Designing a minibinder against an Imm1 family immunity protein

A phenylalanine projecting from a helix was the most distinctive residue of this site on the target, an Imm1 family immunity protein from Micromonosporaceae. The binder was a helical protein of 69 residues. All structures and binding outcomes here were computed, and none was measured.

Target sequence: MTTYELLNYIARPDRLTDPQQALDVFDFVAREIMWHGLSGQSVMIGPEGGAKDLRVDIDVDAGRAALTWLADETIAVELAPGDPLQVVWNGDAPLQTIPASMARVGVLTARQVVADYVATGERPRLVEWVTAPAEAAALPRGMFYRGGA

Starting binder: MSEIEEILRRARKALGEDFYEKIREALENVRKYVAWADENLPDEEEREAARERAQERIDEYREFVAARE

Folding the sequences together gives this model.
Amino acid sequence: MTTYELLNYIARPDRLTDPQQALDVFDFVAREIMWHGLSGQSVMIGPEGGAKDLRVDIDVDAGRAALTWLADETIAVELAPGDPLQVVWNGDAPLQTIPASMARVGVLTARQVVADYVATGERPRLVEWVTAPAEAAALPRGMFYRGGA
Amino acid sequence: MSEIEEILRRARKALGEDFYEKIREALENVRKYVAWADENLPDEEEREAARERAQERIDEYREFVAARE
């Protein structure tokens, strides 16, 4: 049995024990504000203690998220590009700009993708996935790691 | 008992220790945001907007807990 976890911008884990609990965690995390008032943030989701499968860059005030499936470098799409997002991805680093070409889903879709991923362990089929745009290569490949392991 | 202490007491009872810790840290960020605004925003209108945003988020956390009791 695979237990999933969500790692926030300081790599603090939250266990995701089932799809409903994952929705509760996601709903809470997505609406956190950072210490300077921004709500944009990056989280990683995957097997507890293992490689992460799903990167979520989300800003609920913008109504947008970028979803990246890390194993095959694809992104979820449902919306045309809008504005880029500014996200906290690391406790010590400057905000990261997420290109408009990557922030292609709404918040409700991001929520549904997280729950489906936790339920199945597979890349969710409820959205279309396309090869990540070239701009994705400039983003940090993983969360900033602050401690051992 | 302060508003924050009340939210945390209810969260621990309704949602357990792991979610209590998460809510406690989120409320700490709200407090830090207000402190940051008081030190860094020169206009009273901007400082008041920050306090209103902080209170809106506290209200959302209260409602989040209440919906799961």

That phenylalanine, target F28, was surrounded by F19, K22, I23 and A26 from binder helix 2 and by Y61 and F64 from helix 3. Farther along, binder Y33 and R53 met the target loop running from I33 to G37. Salt bridges joined binder K22, E25, R53, E60 and R68 to target D14, R12, D61, R31 and D24, respectively. Each candidate was made from, and compared with, the best design so far, called the parent sequence.

1. I23L+E60L was predicted to bind worse. In the parent sequence, binder I23 had rested against target F28, and binder E60 had paired with target R31. Leucine could not form that salt bridge, but the candidate could not be placed reliably on the target, and neither mutation could be blamed alone.

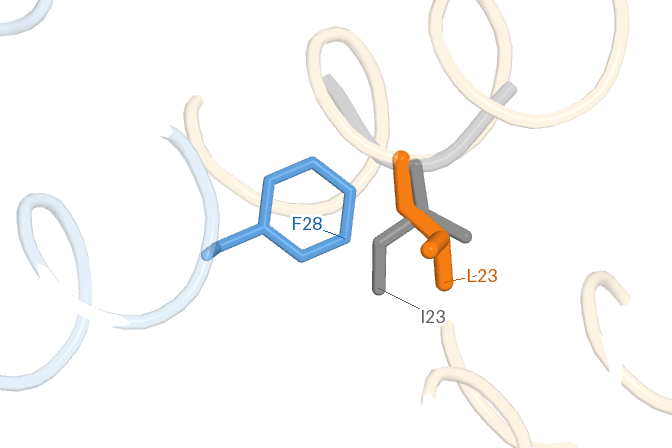
I23L beside target F28, overlaid on the earlier design's pose, with the old side chain gray, the new one orange and target residues blue. These views use one predicted model apiece and draw its polar contacts as dashes; the text goes by what most predictions agree on, which may be fewer bonds.

2. R53A decreased predicted affinity. From helix 3, the arginine had touched target I33, hydrogen-bonded to the G37 backbone and paired with D61. Alanine offered neither reach nor charge, a likely cause of the decline, although its binding geometry was uncertain.

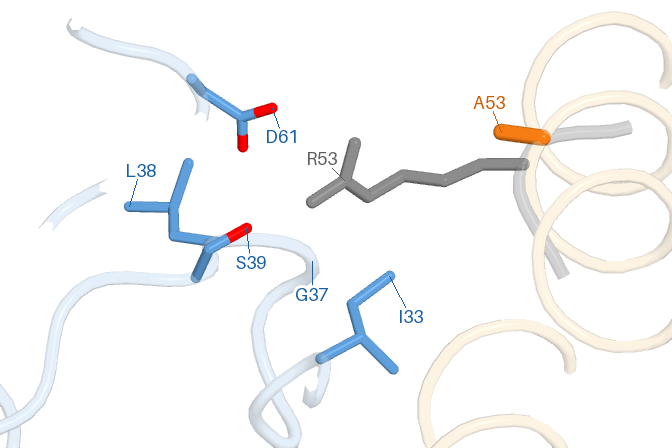
R53A with target I33, G37, S39 and D61.

3. Y33D gave a poorer predicted binder. The tyrosine on helix 2 had lain across target I33, W35, H36 and G37. No dependable complex emerged with aspartate, which was probably too short and polar to cover this loop.

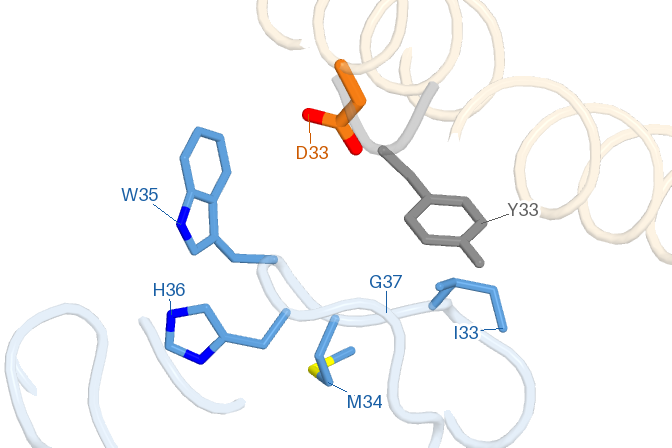
Y33D beside the target loop from I33 to G37.

4. N29K was predicted to bind better and became the parent sequence. The asparagine on helix 2 had only grazed target Y9, I33 and W35, whereas lysine hydrogen-bonded to Y9 and formed a salt bridge with E32. A longer, positive side chain apparently suited this acidic spot, even though binder A26 lost its contact with target E32.

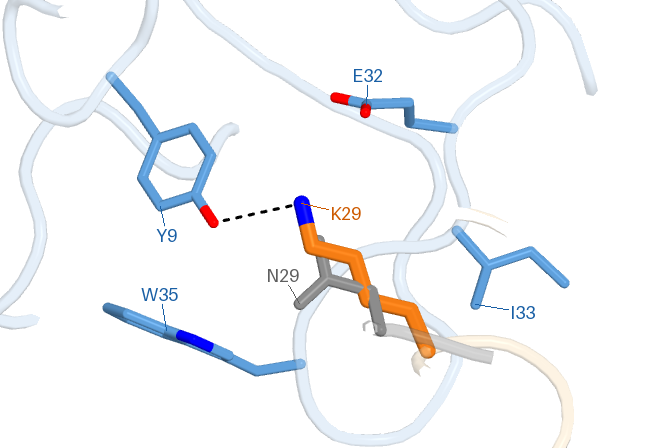
N29K with target Y9, E32, I33 and W35.

5. With Y61F, predicted affinity increased greatly, and the mutation was kept. The ring on helix 3 stayed against target F28 and now also met target R31. Binder V30 gained contact with target I33, while binder E60 lost its salt bridge. Burying a hydroxyl without a partner is costly, so removing it plausibly let the ring settle more snugly.

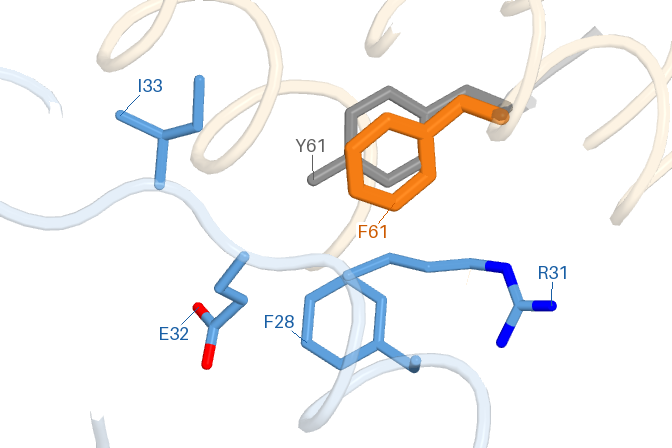
Y61F with target F28, R31, E32 and I33.

6. The R68K candidate was expected to be a much weaker binder. Near the end of helix 3, arginine had paired with target D24 and D27, despite the nearby positive charge of target R111. Lysine held only D24, and binder F64 lost contact with target F28. In this parent sequence, arginine's broad charged group may have steadied the helix end by spanning the aspartates.

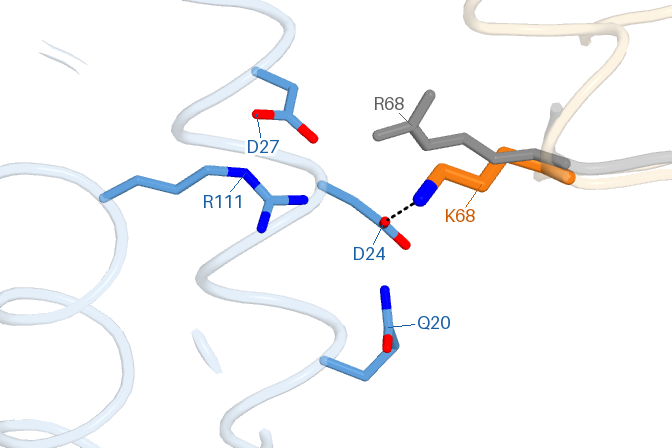
R68K with target Q20, D24, D27 and R111.

7. I23L+A26L made a better predicted binder, and both helix 2 mutations were carried forward. Binder L26 reached target E32 as well as F28, while L23 had no persistent contact in this model. Binder L15 met target F28 and the E60 salt bridge returned, although the binder's K29 hydrogen bond and V30 contact disappeared. Fuller packing at position 26 was a reasonable explanation, but that mutation was never tested alone.

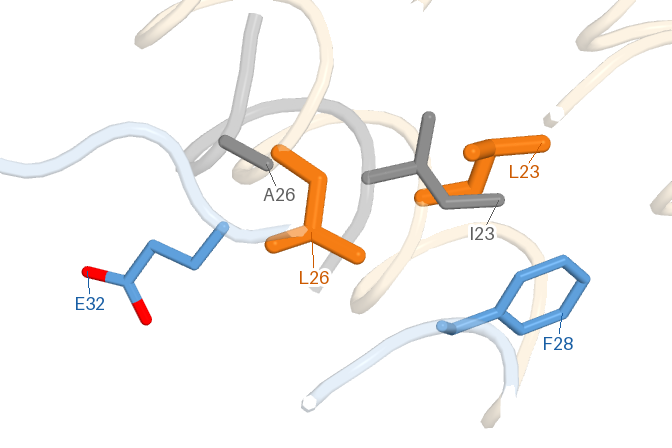
I23L+A26L with target F28 and E32.

8. R24E+R53K increased predicted affinity and became the parent sequence. Binder position 24, on helix 2, made no lasting target contact with either side chain. At position 53, lysine kept the links to target G37 and D61, gave up a hydrogen bond to S39, and nestled against I33 and D61. That closer fit may have helped, though an indirect effect of the charge reversal could not be excluded.

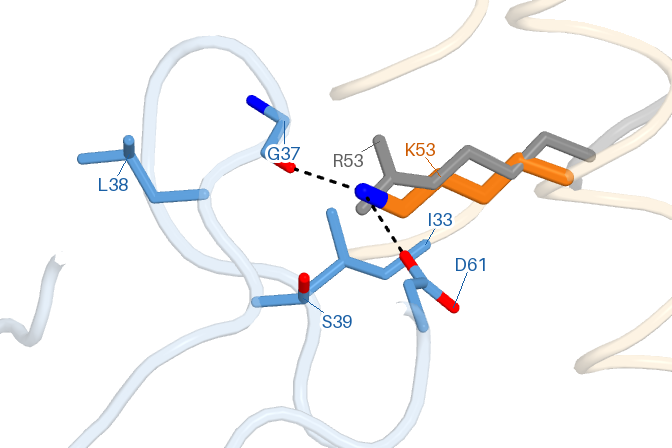
R53K with target I33, G37, S39 and D61.

9. K53R+F64Y was predicted to bind far worse. Both lay on helix 3, where arginine retained the lysine's contacts and regained target S39, and tyrosine touched target D24 and F28 just as phenylalanine had. The contacts did not explain the drop. Burial of the new hydroxyl was one possibility, but could not be separated from the return to arginine.

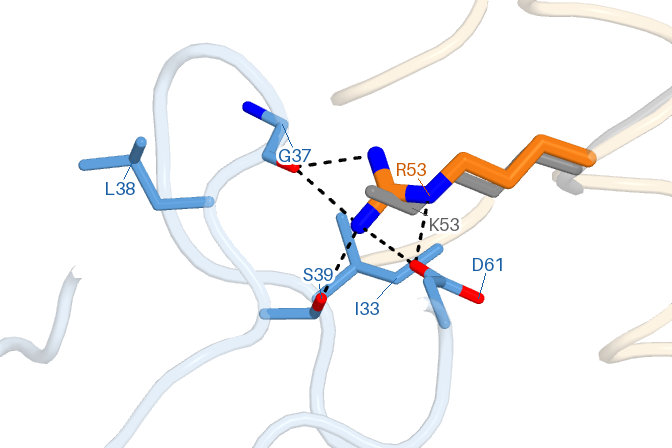
K53R with target I33, G37, S39 and D61.

10. Predicted affinity decreased sharply with E25K+Y33V. Reversing the charge at binder position 25 removed the salt bridge to target R12. Farther along helix 2, valine still touched target I33 but no longer reached H36 or G37, and binder K53 also slipped off target I33. Either the lost charge pair or the reduced loop coverage could have been responsible, or both.

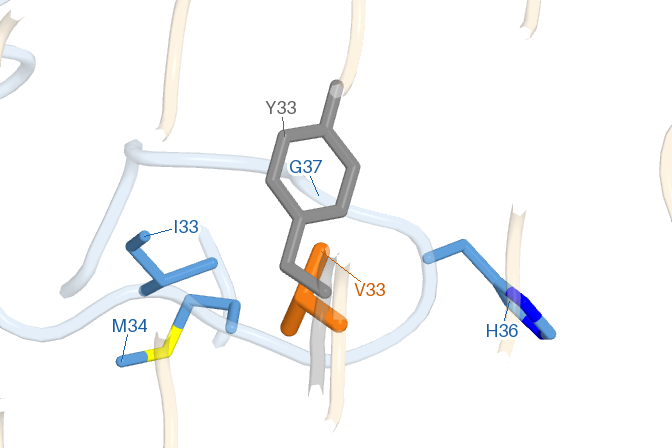
Y33V with target I33, M34, H36 and G37.

11. V30I+E56K left predicted affinity about the same and was not kept. Isoleucine on helix 2 merely brushed target I33, as valine had. On helix 3, lysine removed a negative charge near target D61 but found no steady partner, so neither mutation added a firm contact.

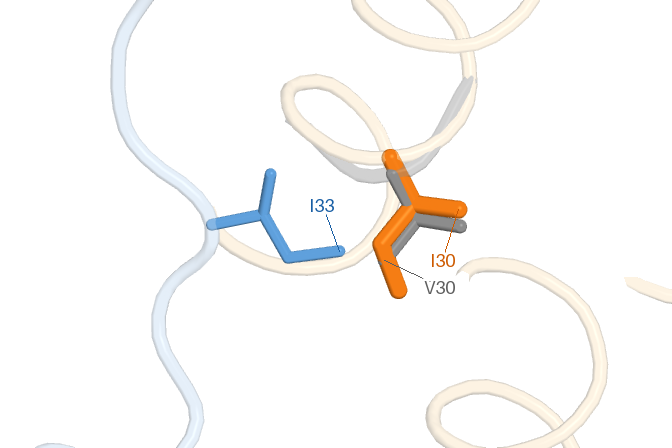
V30I beside target I33.

12. L41Y+R68K was predicted to bind about as well as the parent sequence, which stayed in place. The tyrosine, in a binder loop, only skimmed target H36, while lysine preserved the salt bridge to target D24. Unlike in candidate 6, the arginine being replaced had no link to target D27, so there was perhaps less to lose.

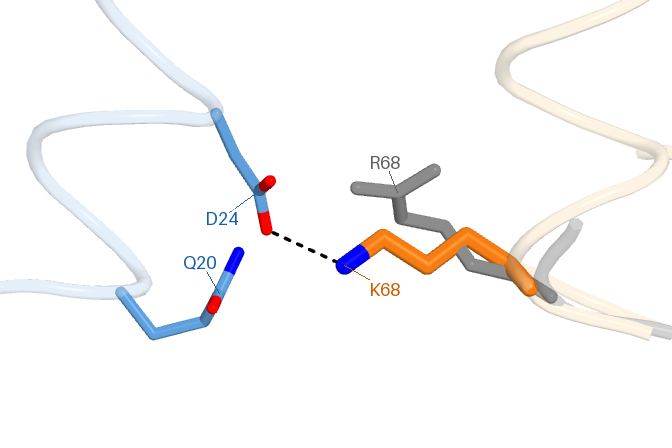
R68K, from L41Y+R68K, with target Q20 and D24.

13. R68K alone made no appreciable difference to predicted affinity and was not adopted. Either side chain paired with target D24. Set against candidate 6, this showed how the predicted cost of a mutation could depend on the surrounding sequence.

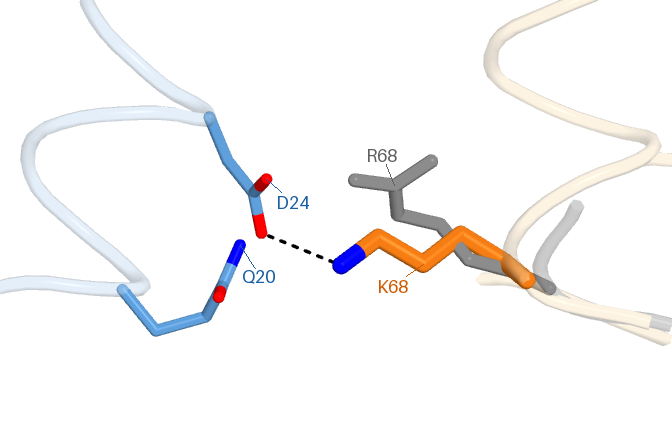
R68K with target Q20 and D24.

14. D38E was expected to be neither a stronger nor a weaker binder, and was set aside. This helix 2 position had no stable target contact before or after, so lengthening the acidic side chain presumably offered the interface nothing.

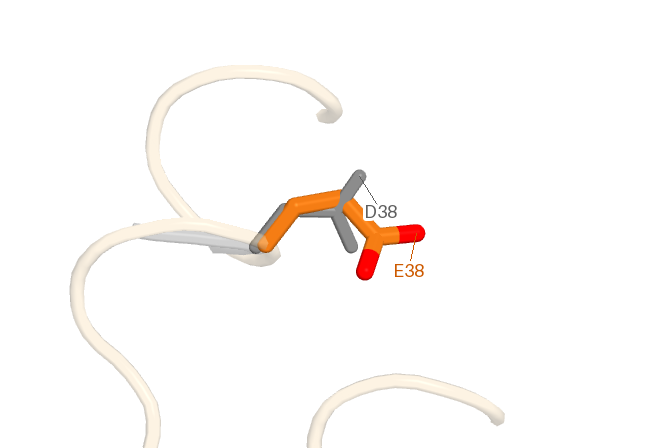
D38E, with no target residue close enough to be drawn.

15. With D18E, predicted affinity was essentially unchanged, and aspartate stayed. It had made no regular contact from its place on helix 2, while the longer glutamate came near target D14. Any repulsion between these acids was apparently too mild to matter.

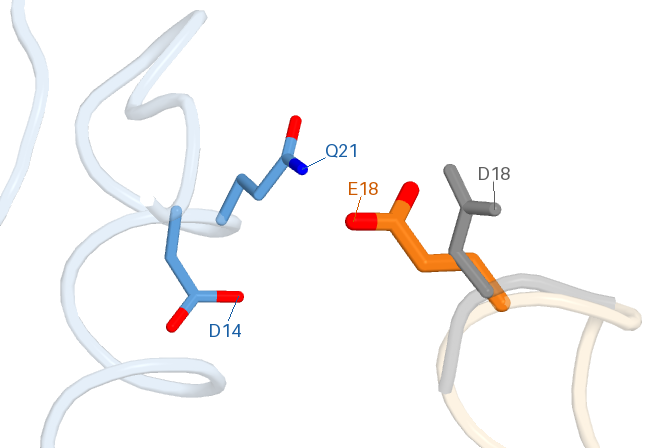
D18E with target D14 and Q21.

16. K22N produced a much poorer predicted binder. The lysine on helix 2 had both paired with target D14 and leaned on target F28. Asparagine managed only a hydrogen bond to D14. Losing the charge and the long hydrocarbon stem together probably outweighed the restored hydrogen bond from binder K29 to target Y9.

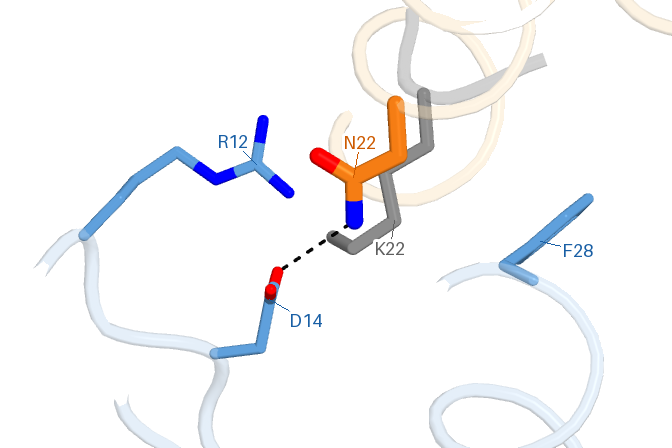
K22N with target R12, D14 and F28.

17. D43S+R68K was a comparable predicted binder and was not carried forward. Binder loop position 43 had no sustained target contact as either aspartate or serine, and lysine again maintained the salt bridge to target D24.

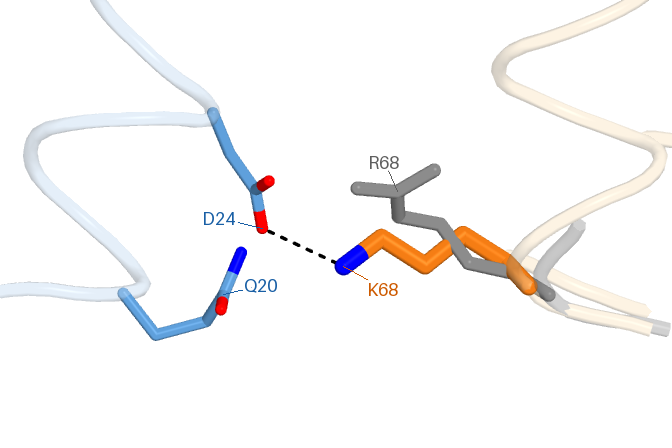
R68K, from D43S+R68K, with target Q20 and D24.

18. F61L was predicted to bind much worse. Leucine on helix 3 still touched target F28 but lost target R31. Tyrosine had also lacked that contact, which suggested that this position favored a full aromatic ring without a polar tip.

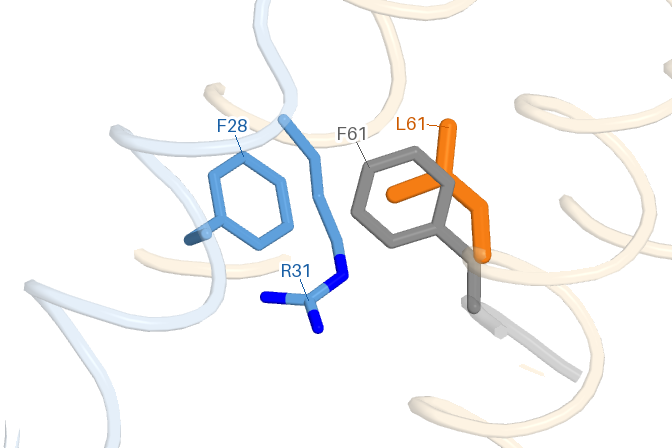
F61L with target F28 and R31.

The best design overall was candidate 8, carrying I23L+R24E+A26L+N29K+R53K+Y61F. It was predicted to bind far better than the starting binder, and its interface was modelled with confidence.

Final binder: MSEIEEILRRARKALGEDFYEKLEELLEKVRKYVAWADENLPDEEEREAAREKAQERIDEFREFVAARE

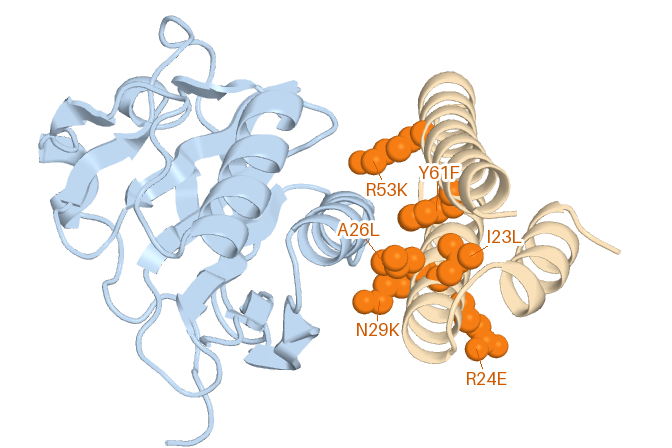
The final complex, with the target pale blue, the binder pale orange and side chains that differ from the start as orange spheres.

The predictions favored a close hydrophobic enclosure of target F28, built from binder F19, L23, L26, F61, F64 and the stem of K22. The clearest preference was at position 61, where phenylalanine also reached target R31 and far outperformed tyrosine and leucine. The leucines at 23 and 26 were supported only as a pair. At the target loop, binder Y33 covered I33, H36 and G37, with binder W36 alongside, and a large aromatic side chain at 33 appeared preferable to a small or acidic one.

Around these patches, the predictions favored long side chains of complementary charge: binder K22 for target D14, K29 for target E32, K53 and R57 for target D61, E25 for target R12, and E60 for target R31. Binder position 68 accepted either arginine or lysine opposite target D24 in the final background, although arginine was the safer choice across backgrounds.

The models argued against shortening and neutralizing binder positions 22 or 53, shrinking Y33, or replacing F61. Reversing the charge of E25 and adding a hydroxyl to F64 were also suspect, though each was tried only with another mutation. Candidates with changes at the binder's peripheral positions 18, 30, 38, 41, 43 and 56 brought no predicted gain.